Scientist: One glutamine on the target meets both interface helices of our 84-residue minibinder. The target is a death domain-containing protein from Bacteroidota.

Its sequence is: MKKYFNFLPILIVFIASCKGQTKTEKKTVHNKDFEWTINIPAGFDTVSVEKWAKIQNRGAEAIEKTYDGKVENNAKTIFVFQNDQFNYFESNYQLFDSTKDGNYLESFREVNNVIYGTFEAQMKSAKLDSSSSTQTIDGLVFQKFKVLITFPNKMVMNWQMFGRLFGKKEFTVNIMTVDRQKEKELLDCWLNSKFEK

The starting binder is: MTEEDIESFVLRVKEKYRYFDLMIRNDLENPELIGDTSILISDKAESIYSLIDVLMKFFVDKGVVKAGTEAYEKLRELVRRLLT

Modelled complex:
Amino acid sequence: MKKYFNFLPILIVFIASCKGQTKTEKKTVHNKDFEWTINIPAGFDTVSVEKWAKIQNRGAEAIEKTYDGKVENNAKTIFVFQNDQFNYFESNYQLFDSTKDGNYLESFREVNNVIYGTFEAQMKSAKLDSSSSTQTIDGLVFQKFKVLITFPNKMVMNWQMFGRLFGKKEFTVNIMTVDRQKEKELLDCWLNSKFEK
Amino acid sequence: MTEEDIESFVLRVKEKYRYFDLMIRNDLENPELIGDTSILISDKAESIYSLIDVLMKFFVDKGVVKAGTEAYEKLRELVRRLLT
């Protein structure tokens, strides 16, 4: 074996190691409560329930300063994964009792319309647009609510919310993006979800 | 709508609004998250009063109350109490 072959392998390994290991691989996750399986796209990292709660708590502290009170979150986190802070997938559930909360489809529409109107009034510097539709995923029908927020700097935030009632559990997915390629990747993985029986 | 239906709706709006406000506020009020959009964050109205106004418009549009009546003012005070 010649001397100069030993030098070349060492150098190549250092260069390749620096560049080849920055991407998160695809990952399959499963939630037993909904028998839901989803494939997290490459380049998105899971966010732990604890880390996600800390992120949400920052927003709660701001609200508490405004209202001189405590704010509670009754939604229970399922999966969160993100490319960065502006391009993420979040899922949760909370209890919905039709005997007190009424018809789910009406509630979804009416509650979201009130919330949208409130944000439109609060974000006077931005242009907000919304749309409502349905999406069938693995034979299940989800309500869809989409909000576009166009800021004065022309940045567009795209929020897509999907909701369905599973018994007394309101299941919700939120896809938040500012990047069109990341939007496609998150939406595609969501649309390929499987729900066993 | 019965009074129980009104209270349930307002409380459900409160829970959903708080969840969305937490999400949006984390993204928009942190300059590290969305760059230089602090002007939009500073334009945030007092969010509770905006929510009360939108809820009262919804109840007027549904025919639950009429603007400019004693019933309207009583409902507005109930809504304010439920939200706080």

What surrounds that glutamine?

Colleague: It is Gln122, on a target helix that also presents Val111, Val114 and Phe119, near strands carrying the acidic Glu90 and Glu170. Every structure and binding outcome we discuss is computed, not measured.

Scientist: Is p.Lys16Leu + p.Arg25Glu, in the binder's first helix, likely to harm binding?

Colleague: Yes, it is predicted to be very harmful. Binder Lys16 lay against target Val111 and formed a salt bridge with Glu170, which leucine cannot do. Binder Arg25 had no stable partner. The lost charge pair is a plausible cause, but the variant cannot be placed reliably on the target.

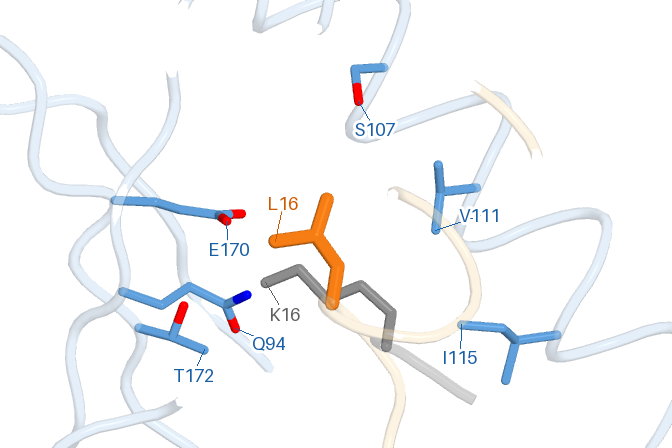
The p.Lys16Leu swap laid onto the earlier pose, with the old side chain gray, the new one orange, and target residues, including Val111 and Glu170, blue. Throughout, dashed lines are the polar contacts of just the one model drawn; some don't hold up in repeat predictions, and the text doesn't count them.

Scientist: Where does p.Arg25Tyr + p.Ile39Asn stand relative to the running best?

Colleague: Behind it, in the predictions. The tyrosine leans on target Arg58, binder loop position 39 loses its faint contact with target Ser125, and the binder shifts. These contacts do not clearly explain the decline.

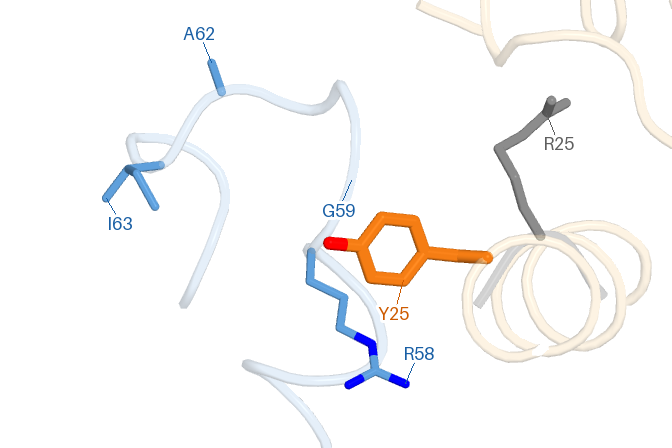
The p.Arg25Tyr swap beside target Arg58 and Ile63.

Scientist: Your verdict on p.Lys16Gln + p.Met23Ile: a help, a hindrance, or neither?

Colleague: A predicted hindrance. In a shifted pose, the glutamine touches target Val111, Ile115 and Met161, while binder position 23 trades target Asn174 for Tyr88 and Met176. The added packing may not repay the missing salt bridge, though either swap could be responsible.

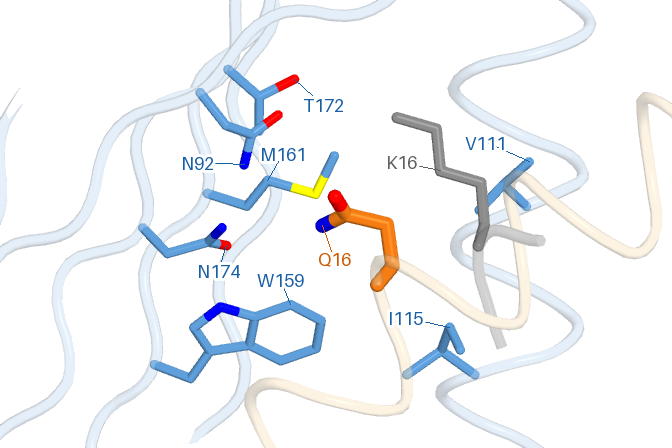
The p.Lys16Gln swap among target Val111, Ile115 and Met161.

Scientist: Is p.Ser47Arg, in the second helix, likely to be harmful?

Colleague: No, it is predicted to be beneficial, and becomes the running best. Arginine keeps serine's backbone hydrogen bond to target Gln122 and also packs against that residue, probably thanks to its longer side chain. The binder shifts too, bringing its Tyr19 against target Gln56 and its Met23 against target Trp52, so the benefit may not be wholly local.

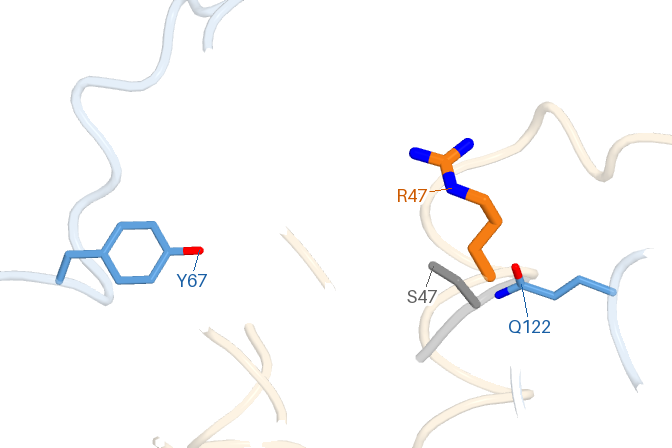
The p.Ser47Arg swap with target Tyr67 and Gln122.

Scientist: Where does p.Leu33Val + p.Leu51Asp stand against that design?

Colleague: Far behind, as modelled. Binder Leu33 reached from its loop to target Phe86, Met155 and Val178; the shorter valine holds none of them. In the second helix, Leu51 rested on target Thr118, whereas aspartate sits against Val114 in a shifted pose. Both lost packing and a charge beside a nonpolar surface could be costly.

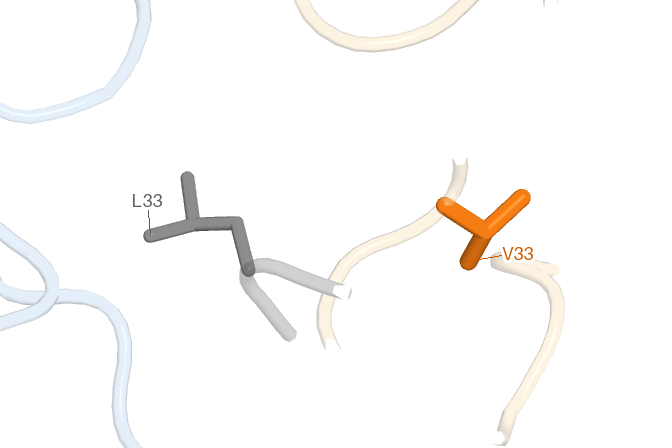
The p.Leu33Val swap, with the old binder laid onto the new pose.

Scientist: Does p.Arg12Tyr + p.Lys44Asn help, hinder, or neither?

Colleague: It is expected to hinder binding greatly. Binder Arg12, in the first helix, hydrogen-bonded to target Ser107 and paired with Glu170. Tyrosine packs broadly there but offers Glu170 only an uncharged hydrogen bond, suggesting that charge matters. Binder position 44 also loses a glancing contact with target Glu64, so the cause is not isolated.

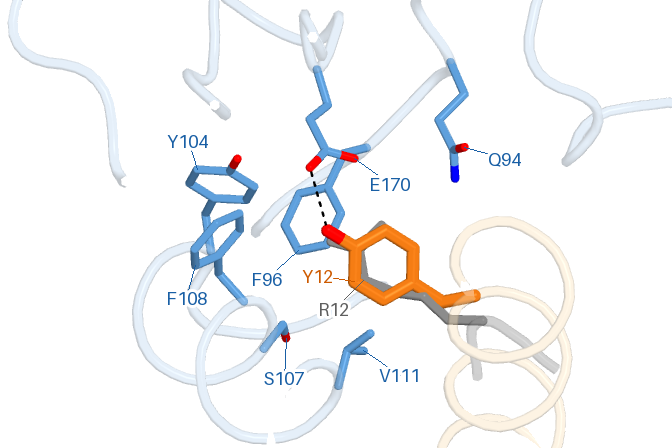
The p.Arg12Tyr swap among target Phe96, Ser107 and Glu170.

Scientist: Is p.Arg47Thr + p.Leu51His likely to hurt?

Colleague: Yes, badly, according to the prediction. Threonine touches target Thr66 instead of holding Gln122. Histidine keeps leucine's contact with target Thr118 and adds a hydrogen bond to Tyr67. Releasing Gln122 may be the problem, or position 51 may need to stay nonpolar.

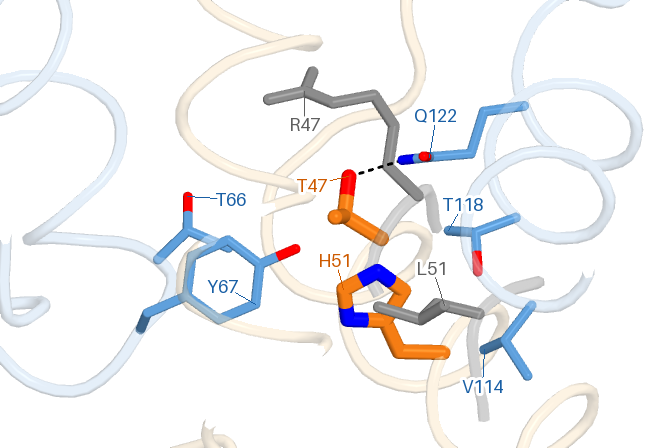
The p.Arg47Thr + p.Leu51His swaps with target Thr66, Tyr67, Thr118 and Gln122.

Scientist: How does p.Phe20Ile + p.Asn30Gln compare with the running best?

Colleague: About level in predicted binding, so it is not carried forward. Binder Phe20, in the first helix, sat in a hydrophobic patch. Isoleucine retains target Phe119, Trp159 and Met161 while letting go of Ile115 and Asn174, so a ring seems dispensable. Binder loop position 30 keeps target Phe86 and adds Gln85.

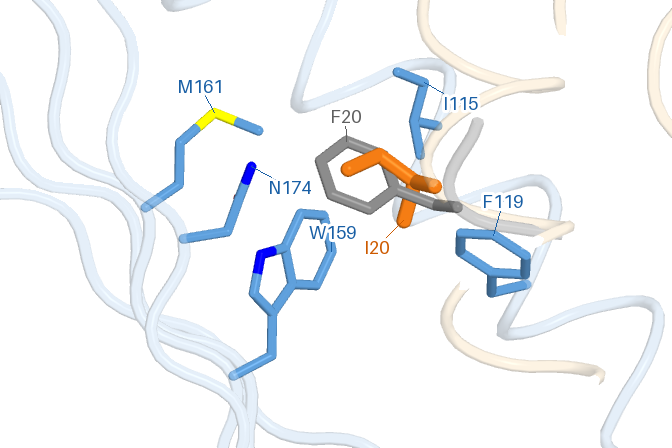
The p.Phe20Ile swap among target Phe119, Trp159 and Met161.

Scientist: What is your verdict on p.Tyr19Asn + p.Met23His?

Colleague: A hindrance, as computed. Asparagine hydrogen-bonds to target Gln56 and Glu90 but lacks the tyrosine's packing against them. As the binder shifts, its position 23 leaves target Trp52 and Tyr88 for Phe86, Met157 and Met176. Those nonpolar neighbours may suit histidine poorly, though the two first-helix swaps cannot be separated.

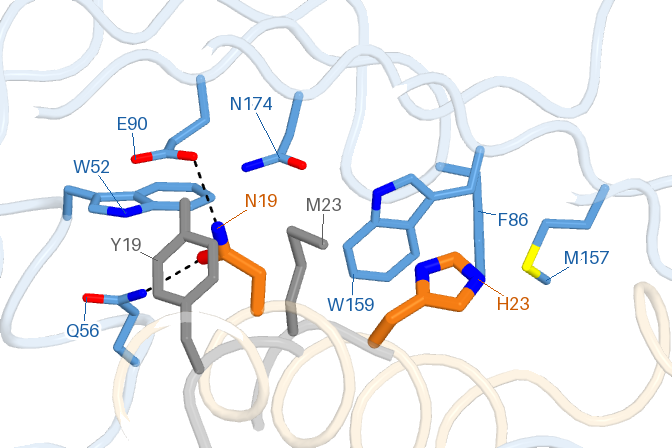
The p.Tyr19Asn + p.Met23His swaps with target Trp52, Gln56, Phe86 and Glu90.

Scientist: Is p.Leu33Met + p.Arg47Met likely to harm binding?

Colleague: Yes, the predicted harm is large. Binder Met33 touches the same hydrophobic residues as leucine but loses the backbone hydrogen bond to target Asn153. Binder Met47 keeps its backbone bond to target Gln122 without arginine's packing. Such modest changes do not fully explain so steep a fall.

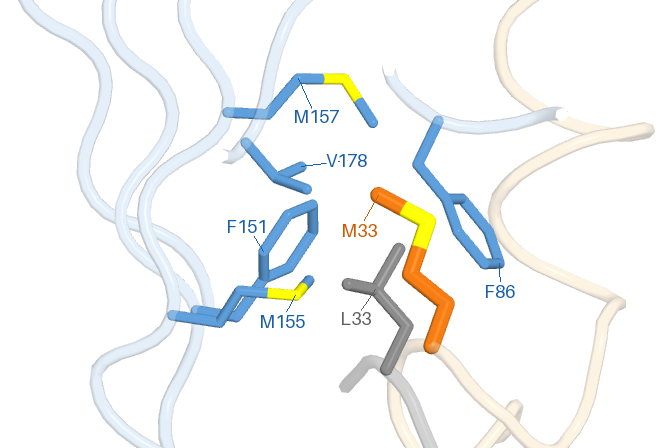
The p.Leu33Met swap among target Phe86, Met155 and Val178.

Scientist: Where does the p.Tyr17Ala variant stand?

Colleague: Behind the running best, by prediction. From the first helix, the tyrosine lay against target Thr118 and Phe119 and hydrogen-bonded to Gln122. Alanine only grazes target Ile115, and the binder shifts. A ring with a polar tip seems well matched to this mixed surface.

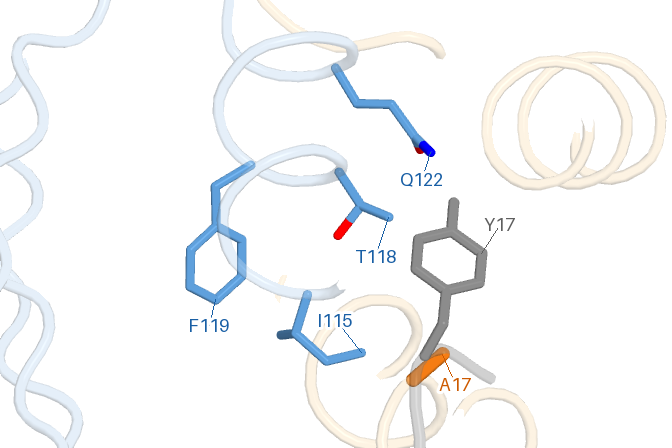
The p.Tyr17Ala swap with target Ile115, Thr118, Phe119 and Gln122.

Scientist: Is p.Glu15Lys a help, a hindrance, or neither?

Colleague: Neither, really; predicted binding is about the same, and glutamate stays. It touched target Asn74 and hydrogen-bonded to Gln94, while lysine merely brushes these and Glu72. Tolerance of a charge reversal suggests that this first-helix position contributes little.

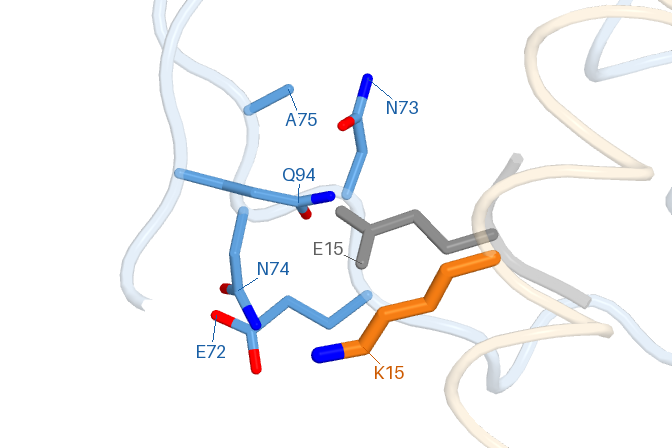
The p.Glu15Lys swap near target Glu72, Asn74 and Gln94.

Scientist: Is p.Phe9Ala likely to be harmful?

Colleague: Yes, severely so in the prediction. This first-helix ring covered target Glu110, Val111 and Val114, and alanine makes no lasting contact. Because the swap comes alone, it is good evidence that covering this part of the target helix matters, probably by shielding the valines from water.

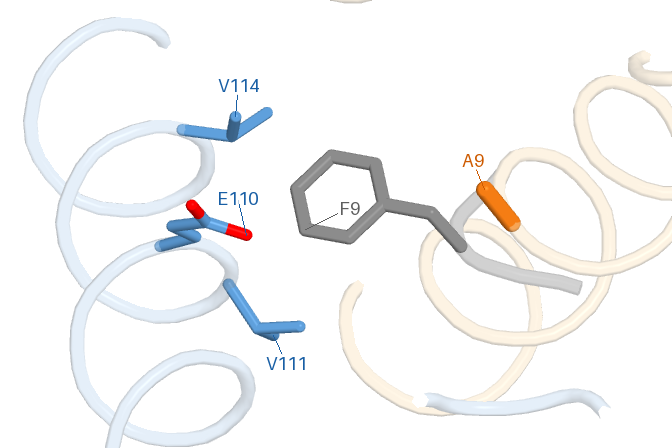
The p.Phe9Ala swap facing target Glu110, Val111 and Val114.

Scientist: Where does p.Ile34Phe fall relative to the running best?

Colleague: Roughly level, as modelled, so isoleucine stays in this loop. It touched target Phe151 and made a backbone hydrogen bond to Asn153. Phenylalanine adds target Phe86, Met155, Met157 and Val178 but loses that bond. The gain and loss may cancel.

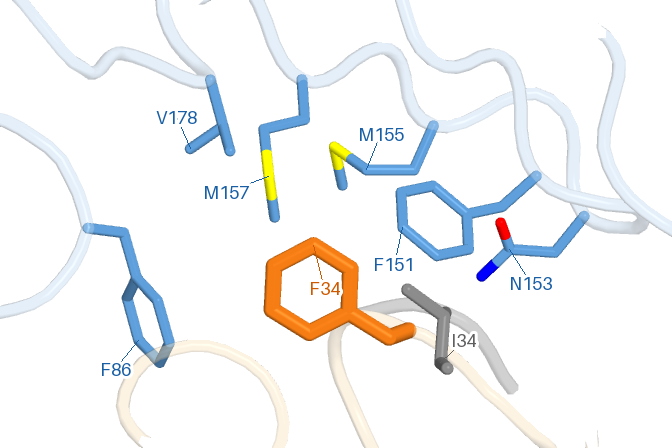
The p.Ile34Phe swap among target Phe86, Phe151, Asn153 and Met155.

Scientist: And your verdict on p.Phe20Glu?

Colleague: A major predicted hindrance. The ring's contacts with target Ile115, Phe119, Trp159, Met161 and Asn174 vanish, glutamate finds no stable partner, and the binder adopts a different pose. Burying a charge in that hydrophobic patch presumably costs too much.

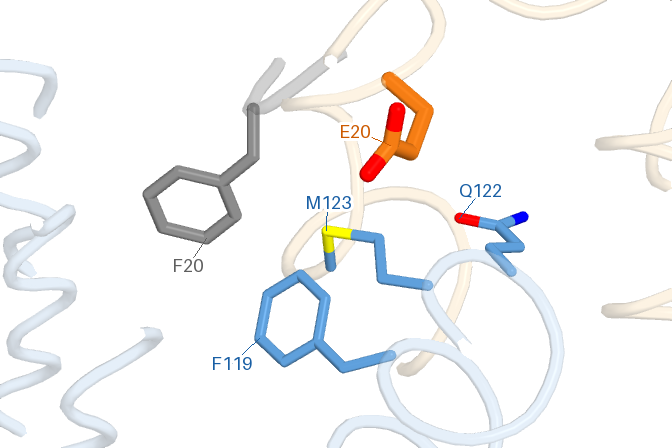
The p.Phe20Glu swap near target Phe119, Gln122 and Met123, with the old binder laid onto the new pose.

Scientist: Is p.Asp5Gln + p.Arg25Asp likely to harm binding?

Colleague: No, it is predicted to be beneficial, and both swaps join the running best. Neither first-helix position had a consistent partner. Now, in a shifted pose, the glutamine rests on target Asp101 and the aspartate skims target Arg58. Each swap may relieve repulsion between like charges, but neither earns the credit alone, and an acid at position 25 also appeared in a much poorer variant.

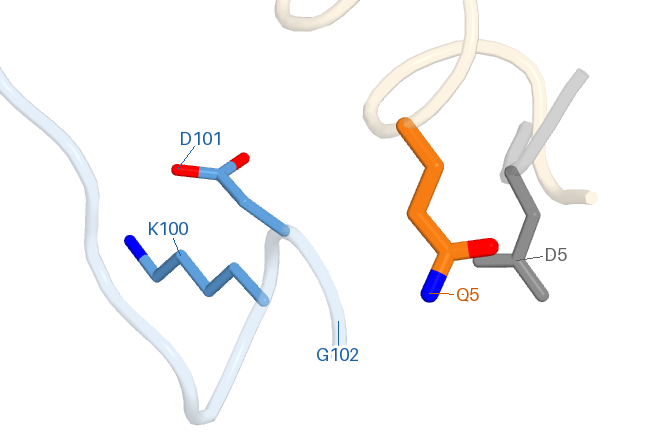
The p.Asp5Gln swap beside target Lys100, Asp101 and Gly102.

Scientist: Where does p.Phe20Val + p.Tyr49Glu stand against that design?

Colleague: Ahead in predicted binding, so both are kept. After the preceding shift, binder Phe20 touched target Phe119, Met123 and Ile149. Valine retains only Phe119, while binder Met23 gains target Phe119 and Ile149, perhaps using the freed space. In the second helix, Tyr49 scarcely reached target Tyr67, whereas glutamate packs against it and forms a hydrogen bond. Either swap could account for the gain.

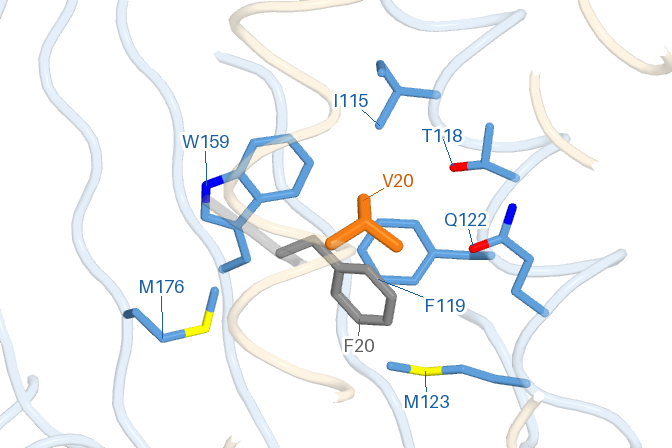
The p.Phe20Val swap among target Ile115, Phe119 and Met123.

Scientist: Which design is best overall?

Colleague: The one carrying p.Asp5Gln + p.Phe20Val + p.Arg25Asp + p.Ser47Arg + p.Tyr49Glu, which is predicted to bind far better than the start.

Its sequence is: MTEEQIESFVLRVKEKYRYVDLMIDNDLENPELIGDTSILISDKAERIESLIDVLMKFFVDKGVVKAGTEAYEKLRELVRRLLT

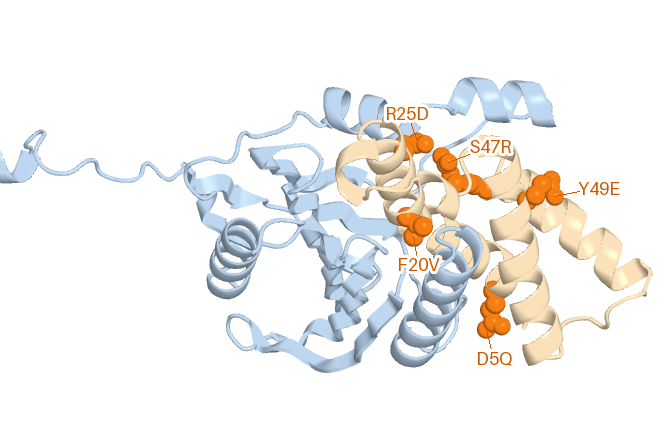
The final complex, with the target pale blue, the binder pale orange, and side chains that differ from the start as orange spheres.

Scientist: So what does this target want from a binder?

Colleague: The predictions favor a first helix with a large hydrophobic side chain at position 9 over target Val111 and Val114, tyrosine at 17 reaching target Gln122, and a nonpolar residue at 20, not necessarily aromatic, against target Phe119. In the second helix, they favor arginine at 47 against target Gln122. Single swaps show that each of these positions matters.

Paired swaps suggest, less firmly, keeping binder Arg12 and Lys16 positive for target Glu170, and preserving the packing of binder Tyr19, Met23, Leu33 and Leu51. Binder Gln5, Asp25 and Glu49 are favored only as parts of pairs, while positions 15 and 34 show some latitude.

The predictions argue against trimming binder Phe9 or Tyr17 to alanine, putting an acid into the hydrophobic interface, or assuming that extra packing will replace a salt bridge.